Mutating a nanobody against a STAS/SEC14 domain protein

An arginine on a beta strand is the landmark of this site, with helices and a pair of aspartates nearby. The target is a STAS/SEC14 domain-containing protein from Alphaproteobacteria, possibly just one domain of it. All structures and binding effects here were predicted by computer, not measured in a lab.

Target sequence: MPLHWIIDSRTRLVAVTAEGDFTRTDLEAYLRAVDGGGAVAWRKLFDARHGRPAMGQDDMLAVSVLFRGYHQRGPVGALALVVTDAQAERVSRALGVLASADRSMRIFDDLDKARRWIESVPA

Starting nanobody: QVKLEESGGGSVQTGGSLRLTCAASGRTSYVLLTGWFRQAPGKEREFVSGISRSGSFIGYADSVKGRFTISRDNAKNTVDLQMNSLKPEDTAIYYCAATNEFSRKLPMETFDYWGQGTQVTVSS

Predicted structure:
């Protein structure tokens, strides 16, 4: 299972770790779990450093439609995303295209810095 | 770390034009927004314009809309501010700023990296 997540109601934080190749189906399963757990508006810490999207352009478009659907239903919560230097350019460009108007997002190379930032954002 | 260096400042008559360039170096792949702020003597630093890494989001302060144009060149790692129809009230130190945060509100507090500034003077 390439995506591992913890929905922590004490801190109102969703922590996600990617390990290996993950597909559109894997990401959709994650989003359904967040939605089913009532955590769509919660802060997210996503560690993608050890993950690789196994998704083509059609998969990415489908995922972006899903994100837009969640934004239309209400607030989605701030995102701290942790990447490697090799991933950073592609991810930084993609975040600017996929972002909704009202979500704060930050990109980091260090999990501890990302956690400190996301925990400083109001829950 | 990201280092920002502004260039292109100077003196110009009312109605003139200047082009500012912000050159970024270091770990620039993590920068999500780059912007320009300005500070006139005795005033607080204020937002002028900002642009996302992809160029898909661009913002302008109302006071410069229609006169200033922000653009980026990812191959050169630069962000330019073309300033046309300059007025004496545009006189300020102009600062380039960058952040690894995306926010459409563009508050000054979200910007992590700052240049040293370049003086723009518009004479009557």
């Amino acid at each position: 299972m390439p995506l591992h997540w913890i929905i922590d109601s004490r801190t109102r934080l969703v922590a996600v770790t990617a390990e290996g190749d993950f597909t559109r189906t894997d990401l959709e399963a994650y989003l359904r779990a967040v939605d089913g757990g009532g955590a769509v508006a919660w802060r997210k810490l996503f560690d993608a450093r050890h993950g690789r999207p196994a998704m083509g352009q059609d998969d990415m478009l489908a995922v972006s439609v899903l994100f837009r659907g969640y934004h239309q239903r209400g607030p989605v919560g701030a995102l701290a995303l942790v990447v490697t230097d090799a991933q950073a350019e592609r991810v930084s460009r993609a975040l600017g295209v996929l972002a909704s108007a009202d979500r704060s997002m930050r990109i980091f190379d260090d999990l501890d810095k990302a956690r400190r930032w996301i925990e400083s954002v109001p829950a | 770390q990201v280092k920002l260096e502004e260039s292109g400042g100077g003196s110009v008559q009312t109605g003139g034009s200047l082009r500012l360039t912000c050159a970024a170096s270091g770990r620039t792949s993590y920068v999500l927004l780059t912007g320009w702020f300005r500070q006139a003597p005795g005033k607080e630093r204020e937002f002028v314009s900002g642009i996302s890494r992809s160029g898909s989001f661009i913002g302008y302060a109302d006071s410069v809309k229609g006169r200033f144009t922000i653009s980026r060149d990812n191959a050169k790692n630069t962000v330019d501010l073309q300033m046309n129809s300059l007025k004496p009230e545009d006189t300020a130190i102009y600062y380039c700023a960058a952040t690894n945060e995306f926010s459409r509100k563009l508050p000054m507090e979200t910007f992590d990296y700052w240049g040293q500034g370049t003086q723009v003077t518009v004479s009557s």

Numbering is sequential along each chain, not by an antibody scheme. Every mutation was in the nanobody, and the starting design served as the first running best.

Mutant 1. Y30->W with R53->G ranked lower than the running best. In CDR1, W30 kept tyrosine's place against target V83, A88, I107 and F108, but lost its hydrogen bonds to the backbone of T84 and D85. In CDR2, glycine gave up arginine's salt bridge to target E89 and its packing against S92 and R93. Either loss could have mattered.

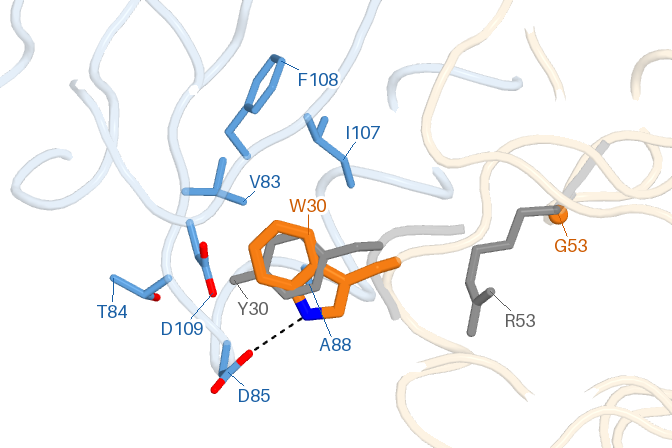
Y30->W and R53->G near target V83, D85 and I107, with old side chains gray, new ones orange and target residues blue. Each close-up shows one of several predicted models, with close polar atoms joined by dashes; the text counts only contacts that most of the models share.

Mutant 2. S29->N plus R104->W was a much poorer predicted binder. S29 in CDR1 had hydrogen-bonded to target E89, and R104 in CDR3 had rested on target A101. Both replacements may have fitted badly, but the mutant had no reliable pose to inspect.

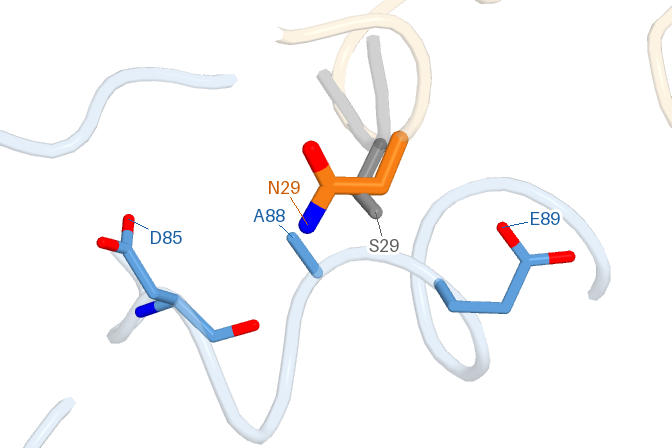
S29->N beside target D85, A88 and E89.

Mutant 3. Y30->I and S54->W ranked about level with the running best, which stayed in place. Isoleucine retained target I107, F108 and D109 but no longer reached V83, D85 or A88. W54 in CDR2 packed against target E89, S92 and R93, where serine had made little contact. The pose shifted, and binder R27 lost its salt bridge to D85. Gains and losses may have cancelled.

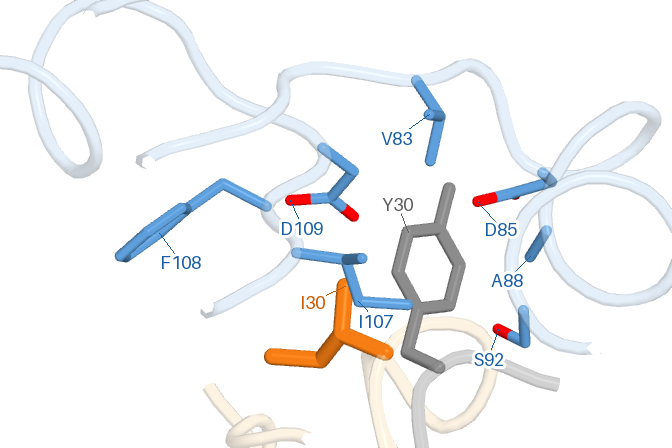
Y30->I with target V83, D85, I107 and F108.

Mutant 4. R27->D together with S56->G was expected to reduce affinity sharply. R27 in CDR1 had formed salt bridges with target D85 and D109, which would probably repel an aspartate. Glycine also removed the CDR2 hydroxyl that had bonded to the backbone of target G96. No dependable pose emerged.

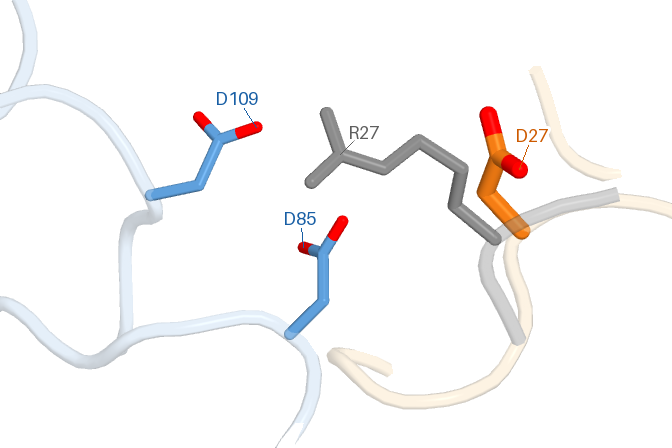
R27->D next to target D85 and D109.

Mutant 5. S29->R with N100->F was expected to be a weaker binder. R29 reached the backbone of target D85 but lost serine's hydrogen bond to E89. In CDR3, F100 packed on target R106 and kept the backbone pairing with I107, but could not replace asparagine's side-chain hydrogen bonds to either. Binder Y30 also lost contact with target V83 and T84. Added bulk apparently did not repay the lost polar contacts.

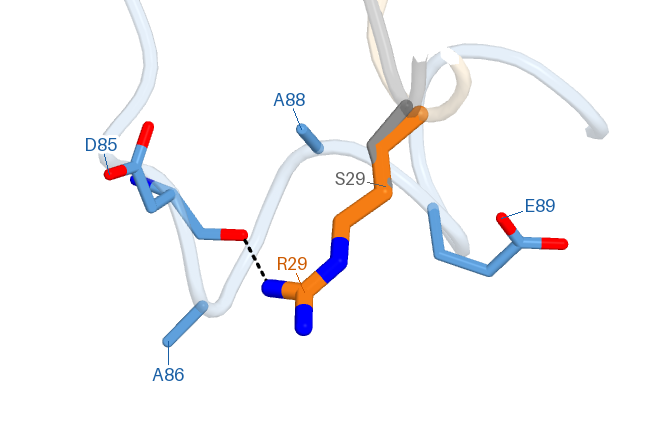
S29->R alongside target D85, A88 and E89.

Mutant 6. R27->D and E101->D ranked far lower. Again a negative charge replaced the partner of target D85 and D109. Shortening E101 in CDR3 may also have strained its salt bridge to target R106, though the pose was too uncertain to tell.

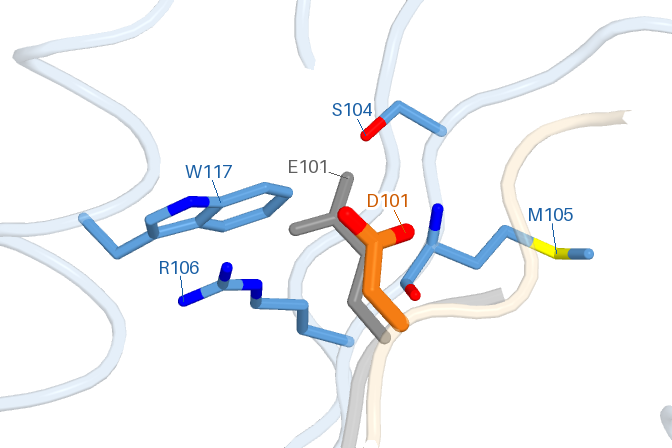
E101->D near target S104, M105 and R106.

Mutant 7. The pair R27->M and T110->D was expected to hurt badly, and gave no trustworthy pose. Methionine is long like arginine but cannot form salt bridges with target D85 and D109. T110 in CDR3 had only grazed target R106. Losing the charge at 27 was the likelier cause, although no mutant tested it alone.

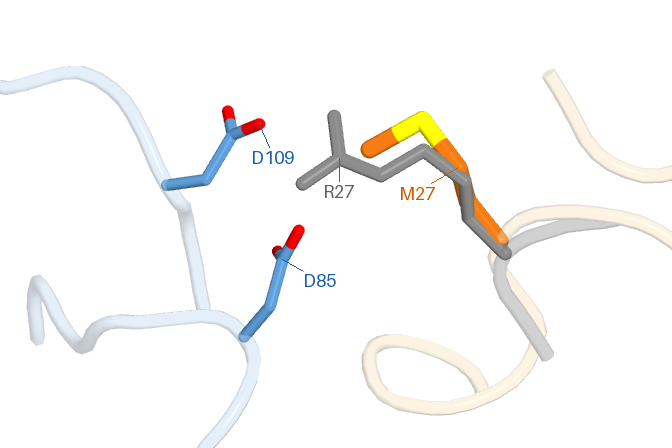
R27->M by target D85 and D109, overlaid on the earlier design's pose.

Mutant 8. N100->Y plus R104->A made a far poorer predicted binder. Tyrosine put a large ring where asparagine had hydrogen-bonded to target R106 and I107, and alanine trimmed the side chain touching target A101. Without a credible pose, crowding along the strand was only a guess.

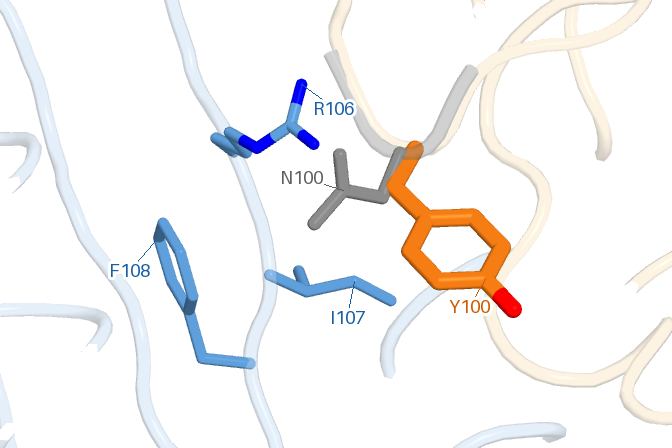
N100->Y with target R106, I107 and F108.

Mutant 9. With T99->Y and N100->R, the nanobody ranked much lower. T99 in CDR3 had scarcely touched target R106. The mutations brought both bulk and a like charge close to that arginine, which may explain why no convincing pose was found.

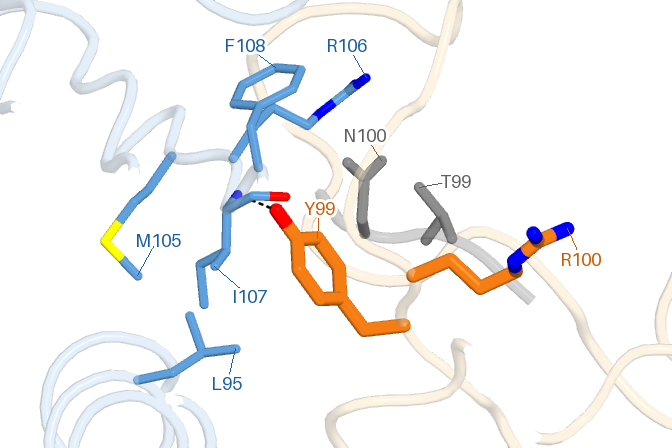
T99->Y and N100->R near target M105, R106 and I107.

Mutant 10. S103->T with T110->I was expected to enhance affinity and became the running best. Both sit in CDR3. T103 packed against target S104, whereas serine had held no steady contact. I110, like threonine, only brushed target R106. The extra packing may have contributed, but the contacts explained little.

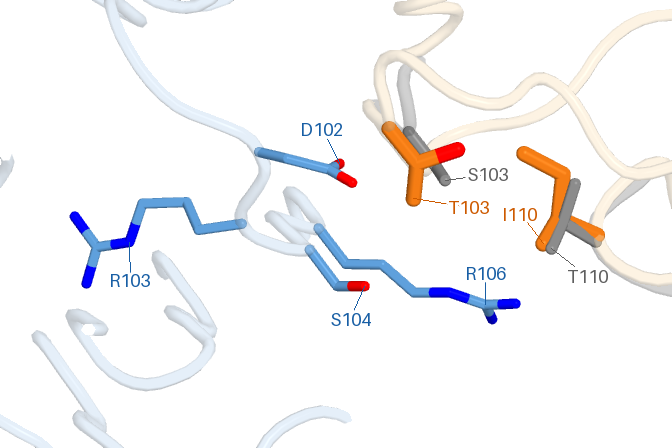
S103->T and T110->I by target R103, S104 and R106.

Mutant 11. Y30->R and I110->K ranked far below the new running best. R30 kept much of tyrosine's packing and even formed a salt bridge with target D85, while K110 remained at the fringe of target R106. Elsewhere, binder S29 lost its hydrogen bond to E89, and binder L32 and S54 lost their packing on L95 and R93. One new salt bridge apparently could not offset a looser fit or a like charge near R106.

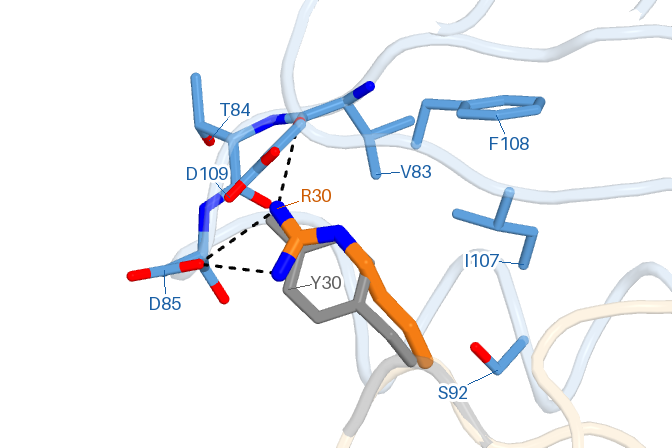
Y30->R among target V83, T84, D85 and I107.

Mutant 12. Y30->K combined with S56->V was expected to be a much weaker binder. Lysine put a flexible, charged chain where the ring had covered target V83, A88, I107 and F108. Valine lacked a hydroxyl for the backbone of target G96. Both were plausible costs, but no reliable pose confirmed them.

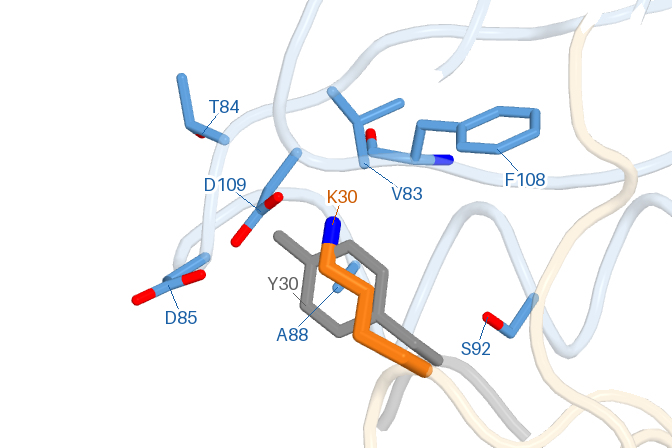
Y30->K near target V83, D85 and F108, overlaid on the earlier design's pose.

Mutant 13. N100->D and F102->L were expected to reduce affinity greatly. Aspartate lacks the amide donor that probably bonded to the backbone of target I107. Leucine removed the CDR3 ring that had lain against target G96, A99 and M105. The changes looked conservative, yet the pose became uncertain.

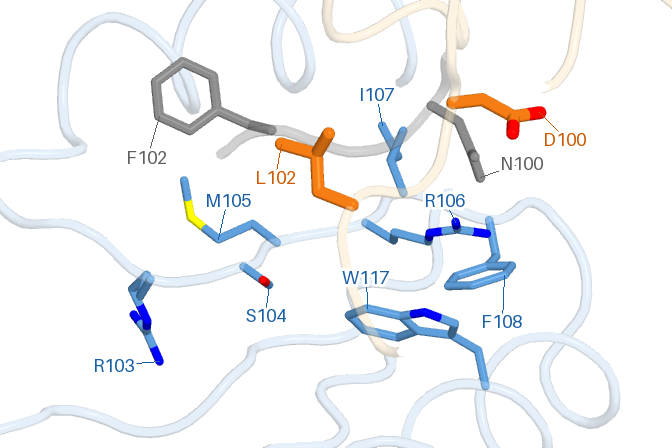
F102->L and N100->D along target M105, R106 and I107, overlaid on the earlier design's pose.

Mutant 14. Y30->R with L32->E was a far poorer predicted binder, with no dependable pose. Besides the loss of the ring at 30, a charge replaced the CDR1 leucine that had packed on target S92, L95 and I107. Burying glutamate against that largely nonpolar surface would probably be costly.

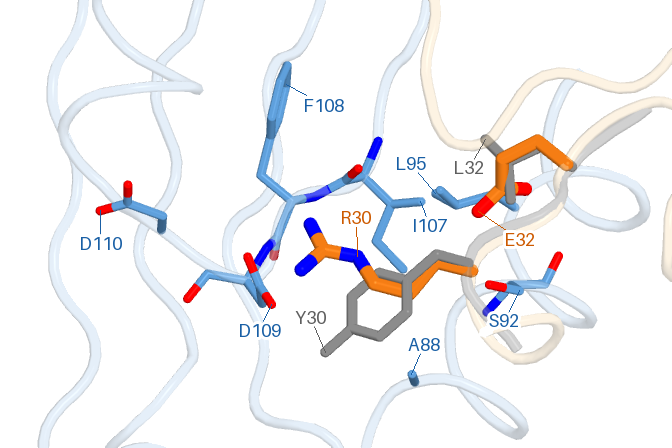
Y30->R and L32->E by target S92, L95 and I107, overlaid on the earlier design's pose.

Mutant 15. V31->I plus S54->D ranked higher and took over as the running best. I31 in CDR1 hardly touched target S92, much like valine. D54 kept serine's packing on target R93, added L95, and hydrogen-bonded to the backbone of L95 and G96 at the helix end. Those bonds were the likeliest benefit, even as binder S29 and R53 shed some contacts, but I31 could also have contributed.

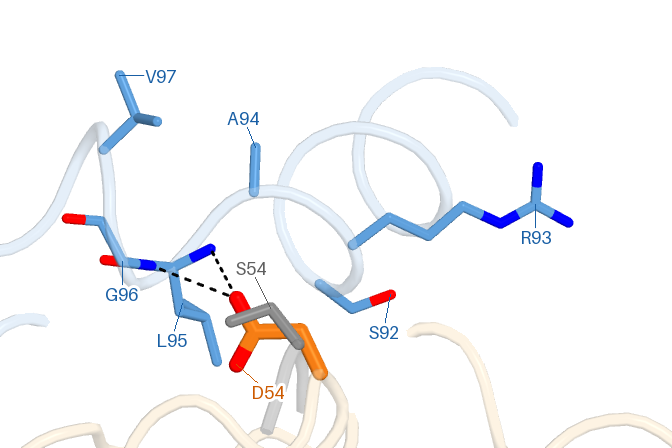
S54->D beside target R93, L95 and G96.

Mutant 16. Y30->W with R53->S was expected to help, and it became the running best. W30 covered tyrosine's patch and packed on target T84 too, keeping a hydrogen bond to D85 while losing those to the backbone. S53 packed on target S92 and bonded to its backbone. Unlike in mutant 1, R53 had no salt bridge to E89 left to lose, and its replacement still touched the helix. That may explain the different outcome.

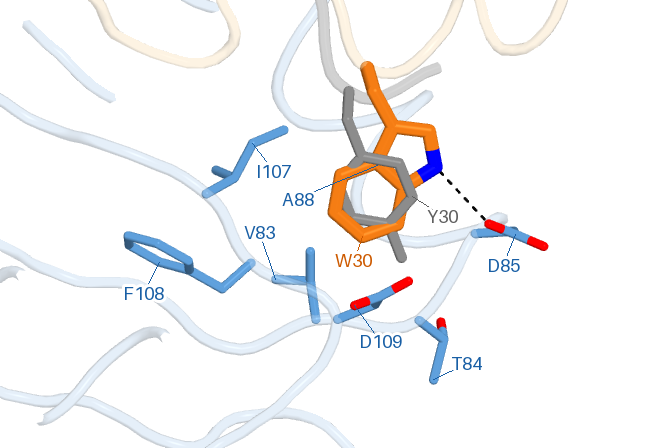
Y30->W against target V83, T84, D85 and F108.

Mutant 17. S56->R and R104->G ranked much lower. R56 lost serine's hydrogen bond to target G96. Binder R104 had only skimmed the target's A99 to D102 loop, and G104 gained a backbone hydrogen bond to A101. The lost G96 bond or a floppier CDR3 may have outweighed that gain.

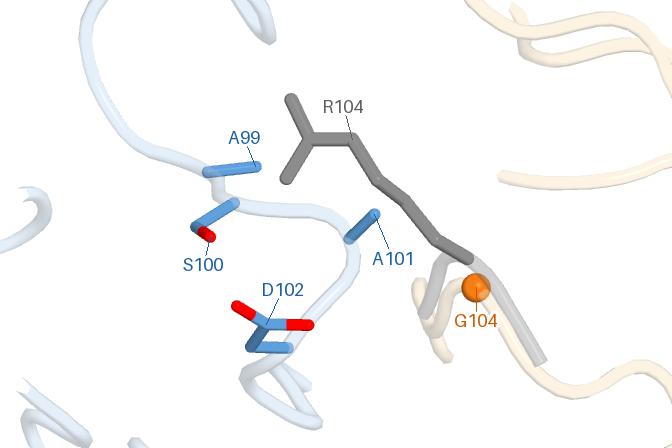
R104->G near target A99, S100, A101 and D102.

Mutant 16 was the best overall, carrying Y30->W, V31->I, R53->S, S54->D, S103->T and T110->I. It ranked far higher than the starting design, and its interface was predicted with confidence.

Final nanobody: QVKLEESGGGSVQTGGSLRLTCAASGRTSWILLTGWFRQAPGKEREFVSGISSDGSFIGYADSVKGRFTISRDNAKNTVDLQMNSLKPEDTAIYYCAATNEFTRKLPMEIFDYWGQGTQVTVSS

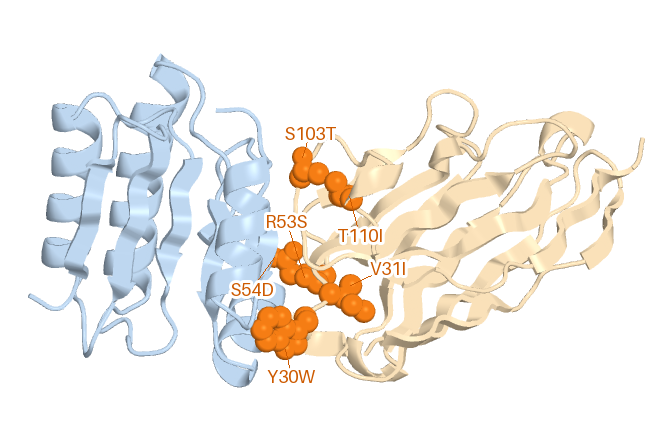
The final complex, with the target pale blue, the binder pale orange and side chains that differ from the start as orange spheres.

So what does this target want? Mutations came in pairs, so the preferences at single positions are inferences. In CDR1, the predictions favor arginine at 27 for target D85 and D109, serine at 29 beside E89, and leucine at 32 against L95 and I107. Position 30 suits a large nonpolar surface over target V83, A88, I107 and F108. Tyrosine or tryptophan served, and isoleucine broke even alongside W54.

In CDR2, they favor short polar side chains, S53, D54 and S56, that hydrogen-bond to the target backbone at S92, L95 and G96. In CDR3, they favor N100 and F102 pairing their backbones with target I107 and M105, while binder E101 and D112 form salt bridges to target R106.

The predictions argue against removing the positive charge at binder position 27, putting charges at 30 or 32, or adding positive charge near target R106. Every mutant that replaced the binder's S29, S56, N100 or R104 also ranked lower.